Designing a minibinder for an AIG2-like protein

The target is a gamma-glutamylcyclotransferase AIG2-like domain-containing protein from Verrucomicrobiota.

Target sequence: MSSQFLFAYGTLKSDQPEHAQHCTPPISVTPAQAPGTLWRLREGYPILEIDPAATVLDASKDLAADWQNALELEQAGDAPNQAGKWIEGELFEYPLDNRVLHKMDTWENFIPGVKSPYQRRVIWVKDHTGADRIAWAYVCYSPPNWATMLQETSWKG

Starting binder sequence: SKNLNPEEKKAKYKEILEQSLAKVRAEKAIISLRGFWHMLMDPLDEYGAEEFFDEGKAKVEALYNQ

The two are predicted to dock like this:
């Protein structure tokens, strides 16, 4: 299969008003979960904090090469056991194409190698069957100082 | 975190806001509204002037949407 996946937990989710404007239409959308904590930023949108152990790799400037490398790492390793909360989101399926995430990178203000609140990383998630999968996600290891922790496991808007 | 008094915070906010609005005018074709909001919030937090964020956010958004 020549697909890659993105885990959307916030303003990019298919039920959010921002979705159509900022997402390339995905091939498929299915429920999924990622381990972590949601934070609300003062700016009015969420950020997912994850344990670094959940990260498979960081984004480079070559999206397709990153995904191929991540698939090799997925085969070589196991998803970490993660205690705590599971955050509800969606897996977006995309063709393996270097440009498919450009709109979302722009919306998240993400540039590979540049410091920003959101970093695009390949992370371990659980798909709708409960199986471990890898997916792109816009995440942090430490939320900004002005973020407020959410008790909810799903972003409603 | 700066030890600015209320008048100094207000002055710093106005400086930061004008810089943000100038960026919107120059770069809104390539930077998203979220990017501009972050560029506003980060220095406001640095100077302890985050109380002005909601006002600044609305002004940035208004200019962005012109």
């Amino acid at each position: 299969m020549s697909s890659q996946f993105l885990f959307a937990y916030g303003t990019l989710k298919s039920d959010q008003p921002e979705h159509a404007q900022h997402c390339t239409p995905p091939i498929s959308v299915t429920p999924a979960q990622a381990p972590g904590t949601l934070w609300r930023l003062r700016e009015g949108y969420p950020i997912l904090e994850i344990d670094p152990a959940a990260t498979v790799l960081d984004a480079s400037k070559d999206l397709a090469a990153d995904w191929q490398n991540a698939l090799e790492l997925e085969q070589a390793g196991d998803a970490p056991n993660q205690a705590g909360k599971w955050i509800e989101g969606e897996l977006f399926e995309y063709p393996l194409d270097n440009r498919v995430l450009h709109k979302m990178d722009t919306w998240e203000n993400f540039i590979p190698g540049v410091k920003s609140p959101y970093q695009r990383r390949v992370i371990w998630v659980k798909d709708h069957t409960g199986a471990d999968r890898i997916a792109w996600a816009y995440v942090c290891y430490s939320p900004p100082n002005w973020a407020t922790m959410l008790q909810e496991t799903s972003w409603k808007g | 975190s700066k030890n600015l008094n209320p008048e100094e915070k207000k002055a710093k906010y106005k400086e930061i806001l004008e810089q943000s609005l100038a960026k919107v005018r120059a770069e809104k074709a390539i930077i998203s509204l979220r990017g501009f909001w972050h560029m506003l919030m980060d220095p406001l937090d640095e100077y302890g002037a985050e109380e002005f964020f909601d006002e600044g956010k609305a002004k940035v958004e208004a200019l962005y949407n012109q």

Every structure and outcome here is computed, so the verdicts reflect predictions rather than measurements.

Does swapping in R34K and G35A leave the starting binder's predicted affinity intact? No, it drops. In the binder's second helix, R34 hydrogen-bonds to target T11, Y45 and Y118, lies against aromatic rings and pairs with target E108, while G35 grazes target N109. The candidate cannot be placed reliably, so the cause is unclear. The start remains the baseline.

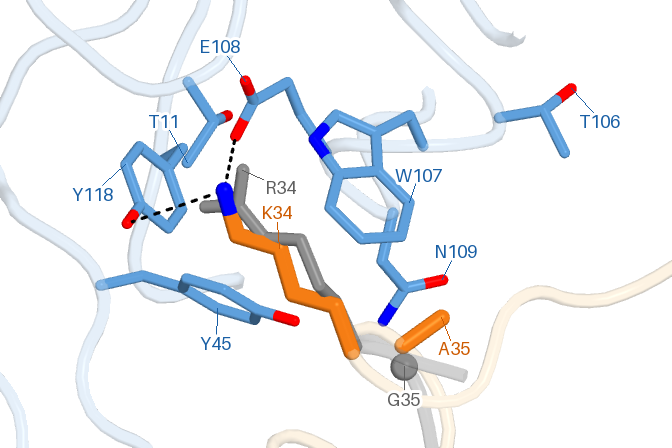
R34K and G35A near target T11, Y45, W107, E108, N109 and Y118, with old side chains gray, new ones orange and target residues blue. Here and below, any dashes link polar atoms that lie close in one sampled model; the text goes by what most predictions agree on, which may be fewer bonds.

If the baseline acquires R34K and E50D, which way does predicted binding move? Upward, most likely. K34 loses the hydrogen bonds to target T11 and Y45 but keeps the Y118 bond, the E108 salt bridge and the aromatic packing. In the third helix, D50 forms a salt bridge with target R42 where E50 offered a backbone hydrogen bond, and binder H38 gains a bond to target E43. Since R34K also appears in the previous loss, its companion swap seems to matter. Both swaps enter the baseline.

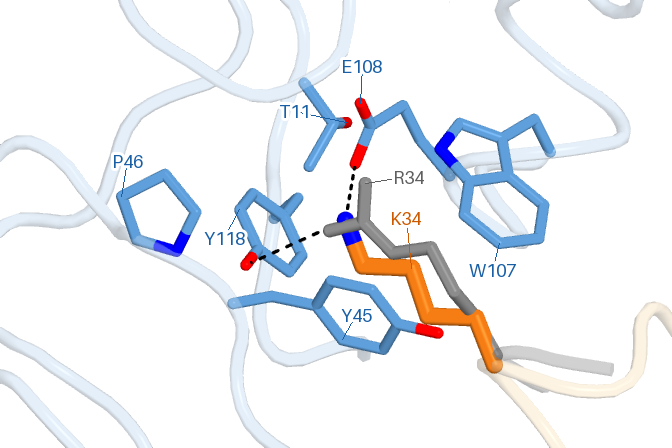
R34K among target T11, Y45, W107, E108 and Y118.

Is D45N with D54L a predicted gain, loss or neutral change? A large loss. Binder D45 rests against target W146, and binder D54 pairs with target R42. The candidate has no dependable placement, perhaps because it sheds negative charge that suits the arginine.

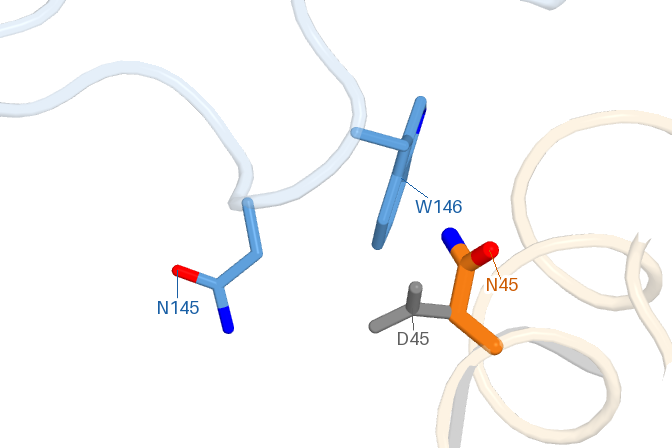
D45N by target N145 and W146, overlaid on the baseline pose.

Does predicted affinity survive D45Y, D50W and K57S? No, it falls sharply. Bulky rings replace the aspartates beside target W146 and R42, and serine is probably too short for the bond K57 makes to the backbone of target E43. No trustworthy complex emerges to separate these effects.

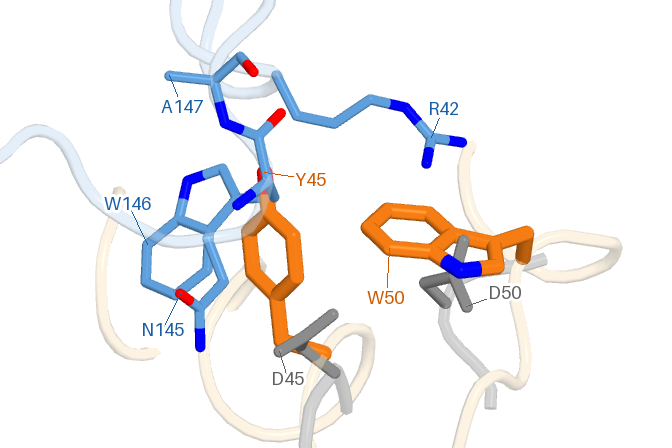
D45Y and D50W near target R42 and W146, overlaid on the baseline pose.

Where would D45S and F53A send modelled binding? Far downward, most likely. Binder F53 lies against target R42 and E43, a surface alanine could hardly cover. That may explain the uncertain docking, although the contact with target W146 at binder position 45 is altered too.

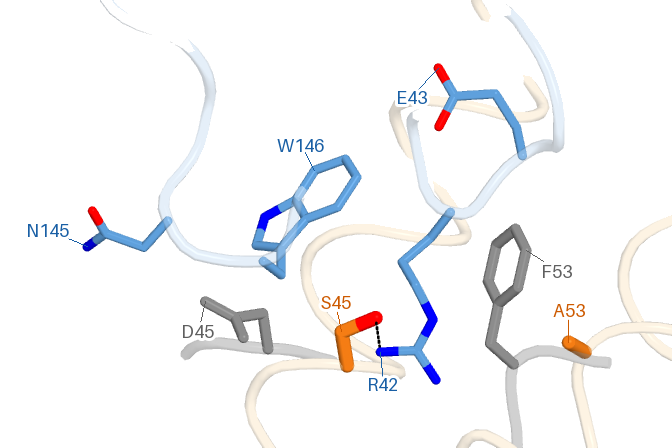
D45S and F53A with target R42, E43 and W146.

How should G35Q, F53E and D54Y be labelled for predicted binding? As a large loss. The candidate adds bulk near target N109, puts an acid beside the acidic target E43 and removes a salt-bridge partner of target R42. Any of these could be why it finds no settled position.

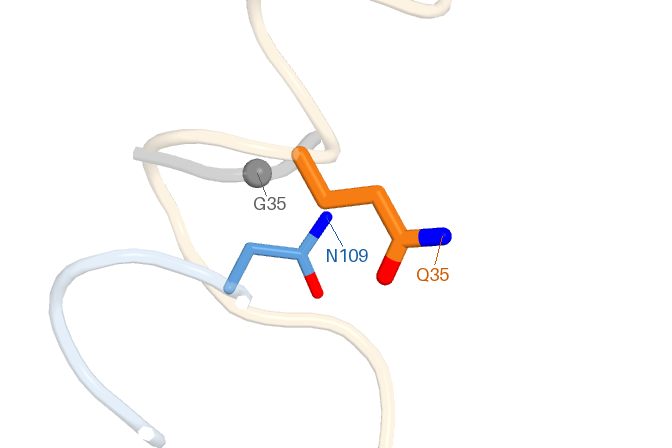
G35Q beside target N109.

Do S32Y, M41F and F53Q preserve the expected affinity? No, it drops steeply. The binder's loop residue S32 hydrogen-bonds to the backbone of target W107, and binder M41 fits among target R42, E43 and W146. Rings may crowd both sites, while Q53 gives up aromatic packing, but the modelled complex is too uncertain to confirm this.

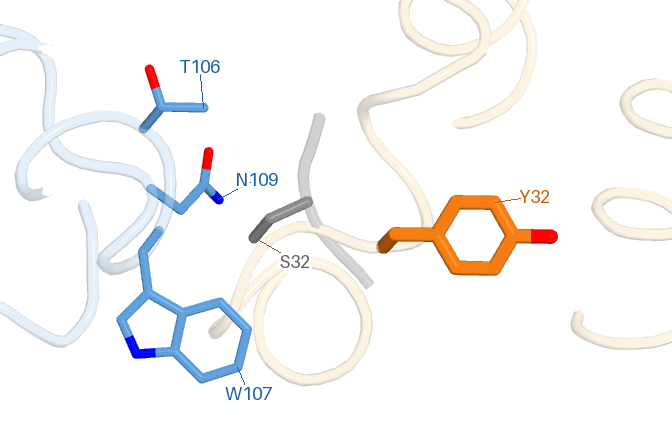
S32Y near target T106, W107 and N109.

Suppose the baseline takes M41K and K57I: which way does predicted binding go? Strongly downward. Lysine brings a positive charge to methionine's place beside target R42, and isoleucine's side chain cannot hydrogen-bond to the backbone of target E43. Without a reliable placement, both explanations are inferences.

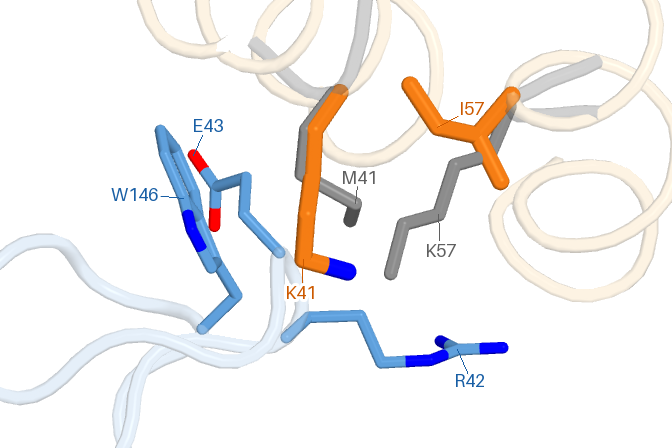
M41K and K57I near target R42, E43 and W146, overlaid on the baseline pose.

Gain, loss or neutral: what is predicted for D45E, A58E and Q66E? A large loss. Of the replaced residues, only D45 steadily touches the target, at W146. A longer acid may fit poorly there, or the added charge may matter, but the candidate docks too uncertainly for contacts to explain it.

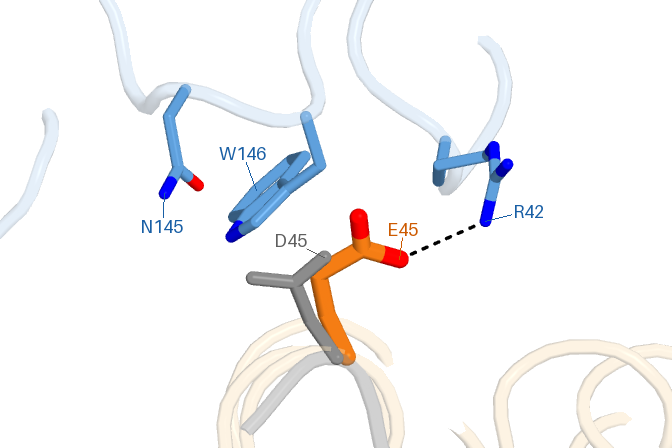
D45E with target R42, N145 and W146.

Do W37L, M41L and D42E leave predicted affinity unchanged? No, it actually rises a great deal. Along the second helix, L37 keeps target E43 but releases Y45, L41 keeps target E43 and W146 but releases R42, and E42 meets target W146 as D42 did. Binder H38 also loses its bond to target E43. These thinner contacts do not explain the gain, though less bulk may let the helix sit more comfortably. All three swaps join the baseline.

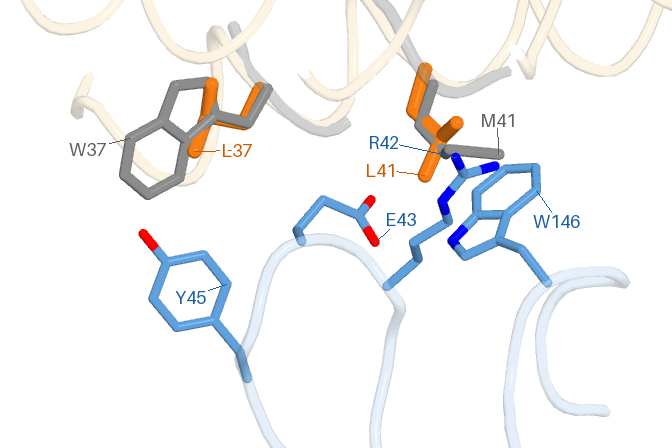
W37L and M41L against target R42, E43, Y45 and W146.

In which direction would D45G and K57R move computed binding? Downward, most likely. R57 retains lysine's bond to the backbone of target E43, but G45 only skims target W146, and binder H38 and E42 lose that ring too. New contacts elsewhere, including binder D50 with the same tryptophan, apparently fail to compensate. Glycine may also loosen the helix.

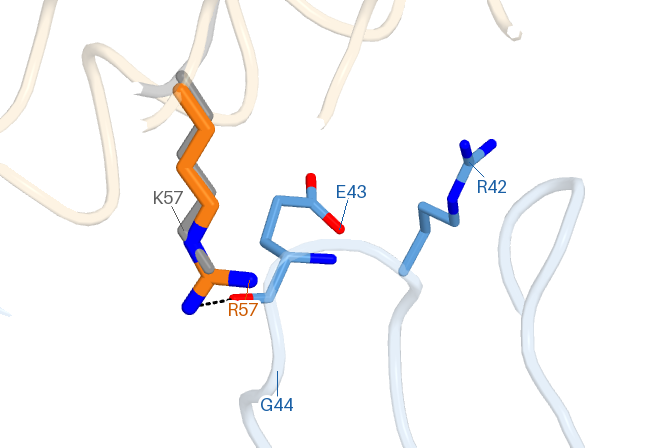
K57R beside target R42, E43 and G44.

Does L33F with E42Y count as a predicted gain, loss or neither? A large loss. F33 brushes target Y45 where L33 had no steady partner, and Y42 adds target P117 to the W146 contact. Binder H38 and L41 gain contacts as well, so the contacts leave this result unexplained.

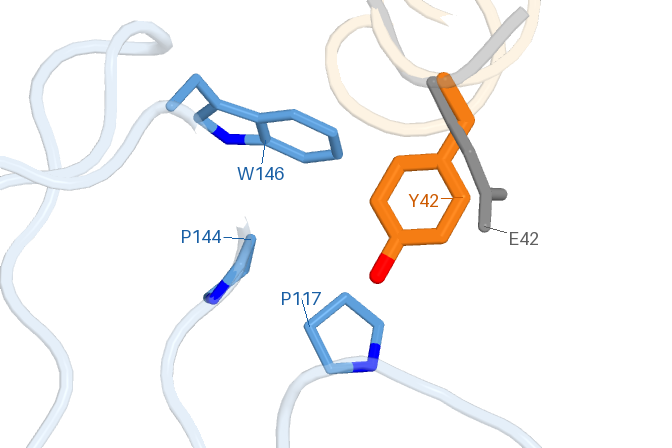
E42Y near target P117, P144 and W146.

Is modelled affinity intact after S32L and G35T? No, it is far lower. In this baseline, S32 hydrogen-bonds to the backbone of target T106 and W107. Leucine has no hydroxyl for that job, and threonine may crowd target N109. No convincing bound arrangement emerges.

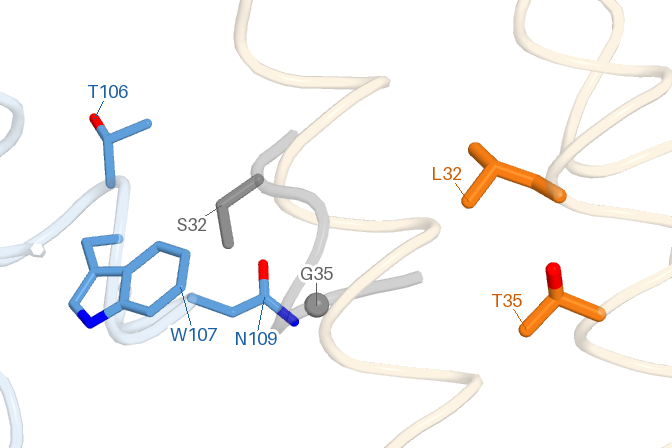
S32L and G35T by target T106, W107 and N109, overlaid on the baseline pose.

If the baseline acquires A11E, S20A and D45S, where does expected binding head? Probably downward. Positions 11 and 20, in the binder's first helix, have no steady target contact before or after. S45 still meets target W146, and binder L41 and D54 pick up target R42. The contacts do not account for the drop.

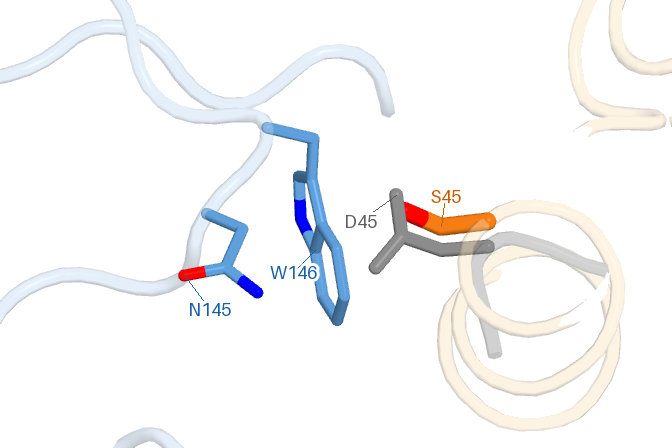
D45S next to target N145 and W146.

Which label fits the predicted effect of S32F and K34Q? Loss, and a large one. Phenylalanine cannot supply serine's bonds to the target backbone, and neutral glutamine cannot form lysine's salt bridge with target E108. Either could underlie the lack of a reliable docking.

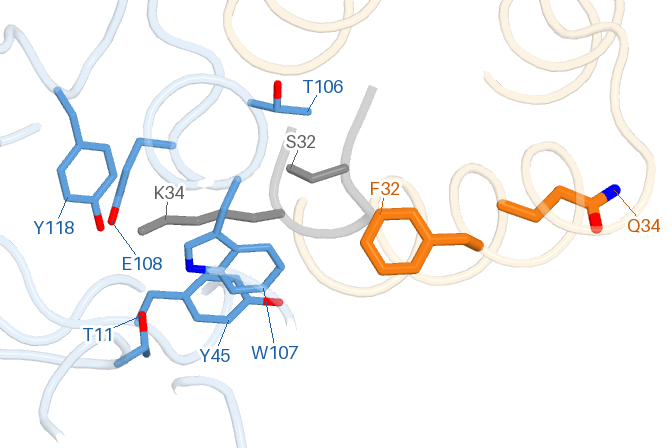
S32F and K34Q near target Y45, T106, W107, E108 and Y118, overlaid on the baseline pose.

Does predicted affinity stay the same with H38Y and L41M? No, it increases. Y38 lies against target P117 and W146 as histidine did, and its larger ring plausibly suits them better. The restored M41 reaches target R42 as well as E43 and W146. Binder L37 also gains target Y45, and binder D54 pairs with target R42. The credit cannot be divided, and both swaps are carried forward.

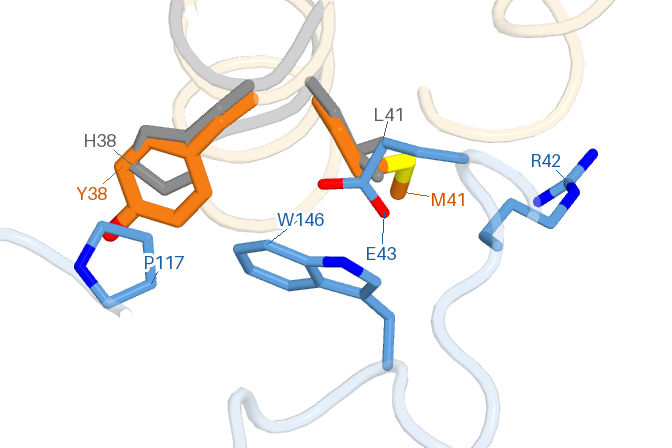
H38Y and L41M with target R42, E43, P117 and W146.

Which way would M39L, D45S and K57D shift predicted binding? Far downward, most likely. L39 loses a faint touch on target N109, while S45 stays against target W146. D57 loses the backbone bond to target E43 and may be repelled by that acid. Binder K34 loses its bond to target Y118, and binder D54 its bridge to target R42. New contacts from binder I31 and E55 to target N109 and R40, respectively, seem insufficient.

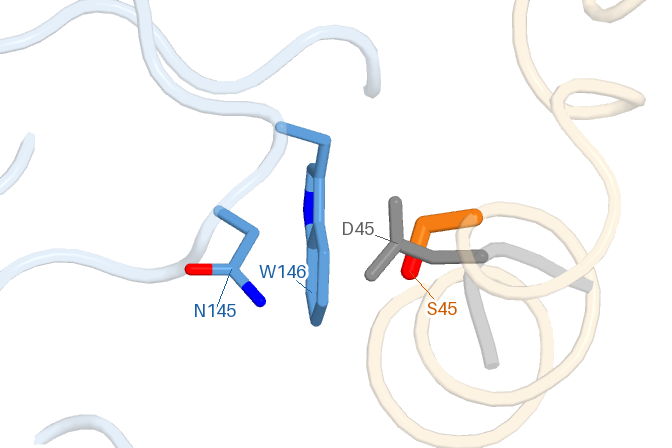
D45S alongside target N145 and W146.

The best design overall is the candidate that adds H38Y and L41M. It differs from the start by R34K, W37L, H38Y, D42E and E50D, and is predicted to bind far better, with a confidently modelled interface.

Final sequence: SKNLNPEEKKAKYKEILEQSLAKVRAEKAIISLKGFLYMLMEPLDEYGADEFFDEGKAKVEALYNQ

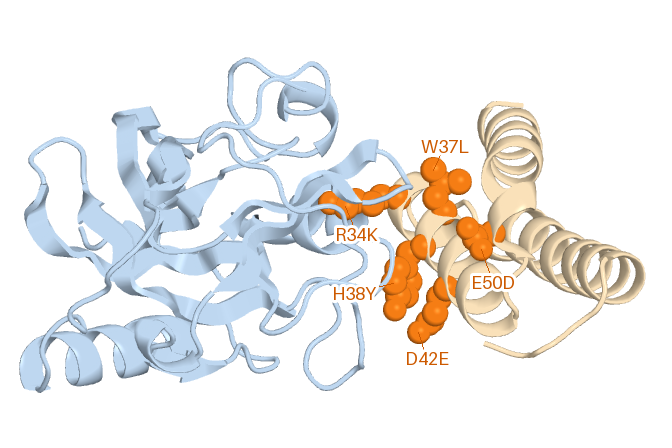
The final complex, with the target pale blue, the binder pale orange and side chains that differ from the start as orange spheres.

What does this target want from a binder? The predictions favor a small hydrogen-bonding serine at 32 for the backbone of target T106 and W107, and a positive residue at 34 that lies among target Y45, W107 and Y118 while pairing with E108. Along the second helix, they favor leucine at 37 against target E43 and Y45, tyrosine at 38 against target P117 and W146, and a flexible hydrophobic residue at 41, with binder E42 and D45 also meeting target W146. In the third helix, they favor aspartates at 50 and 54 for target R42, phenylalanine at 53 across target R42 and E43, and lysine at 57 for the backbone of target E43.

The predictions disfavor every candidate that enlarges binder S32 or G35, removes the charge at 34, 50 or 54, or replaces D45, F53 or K57. Those swaps all come with others, so each warning is tentative. Extra contacts alone are no assurance of better predicted binding.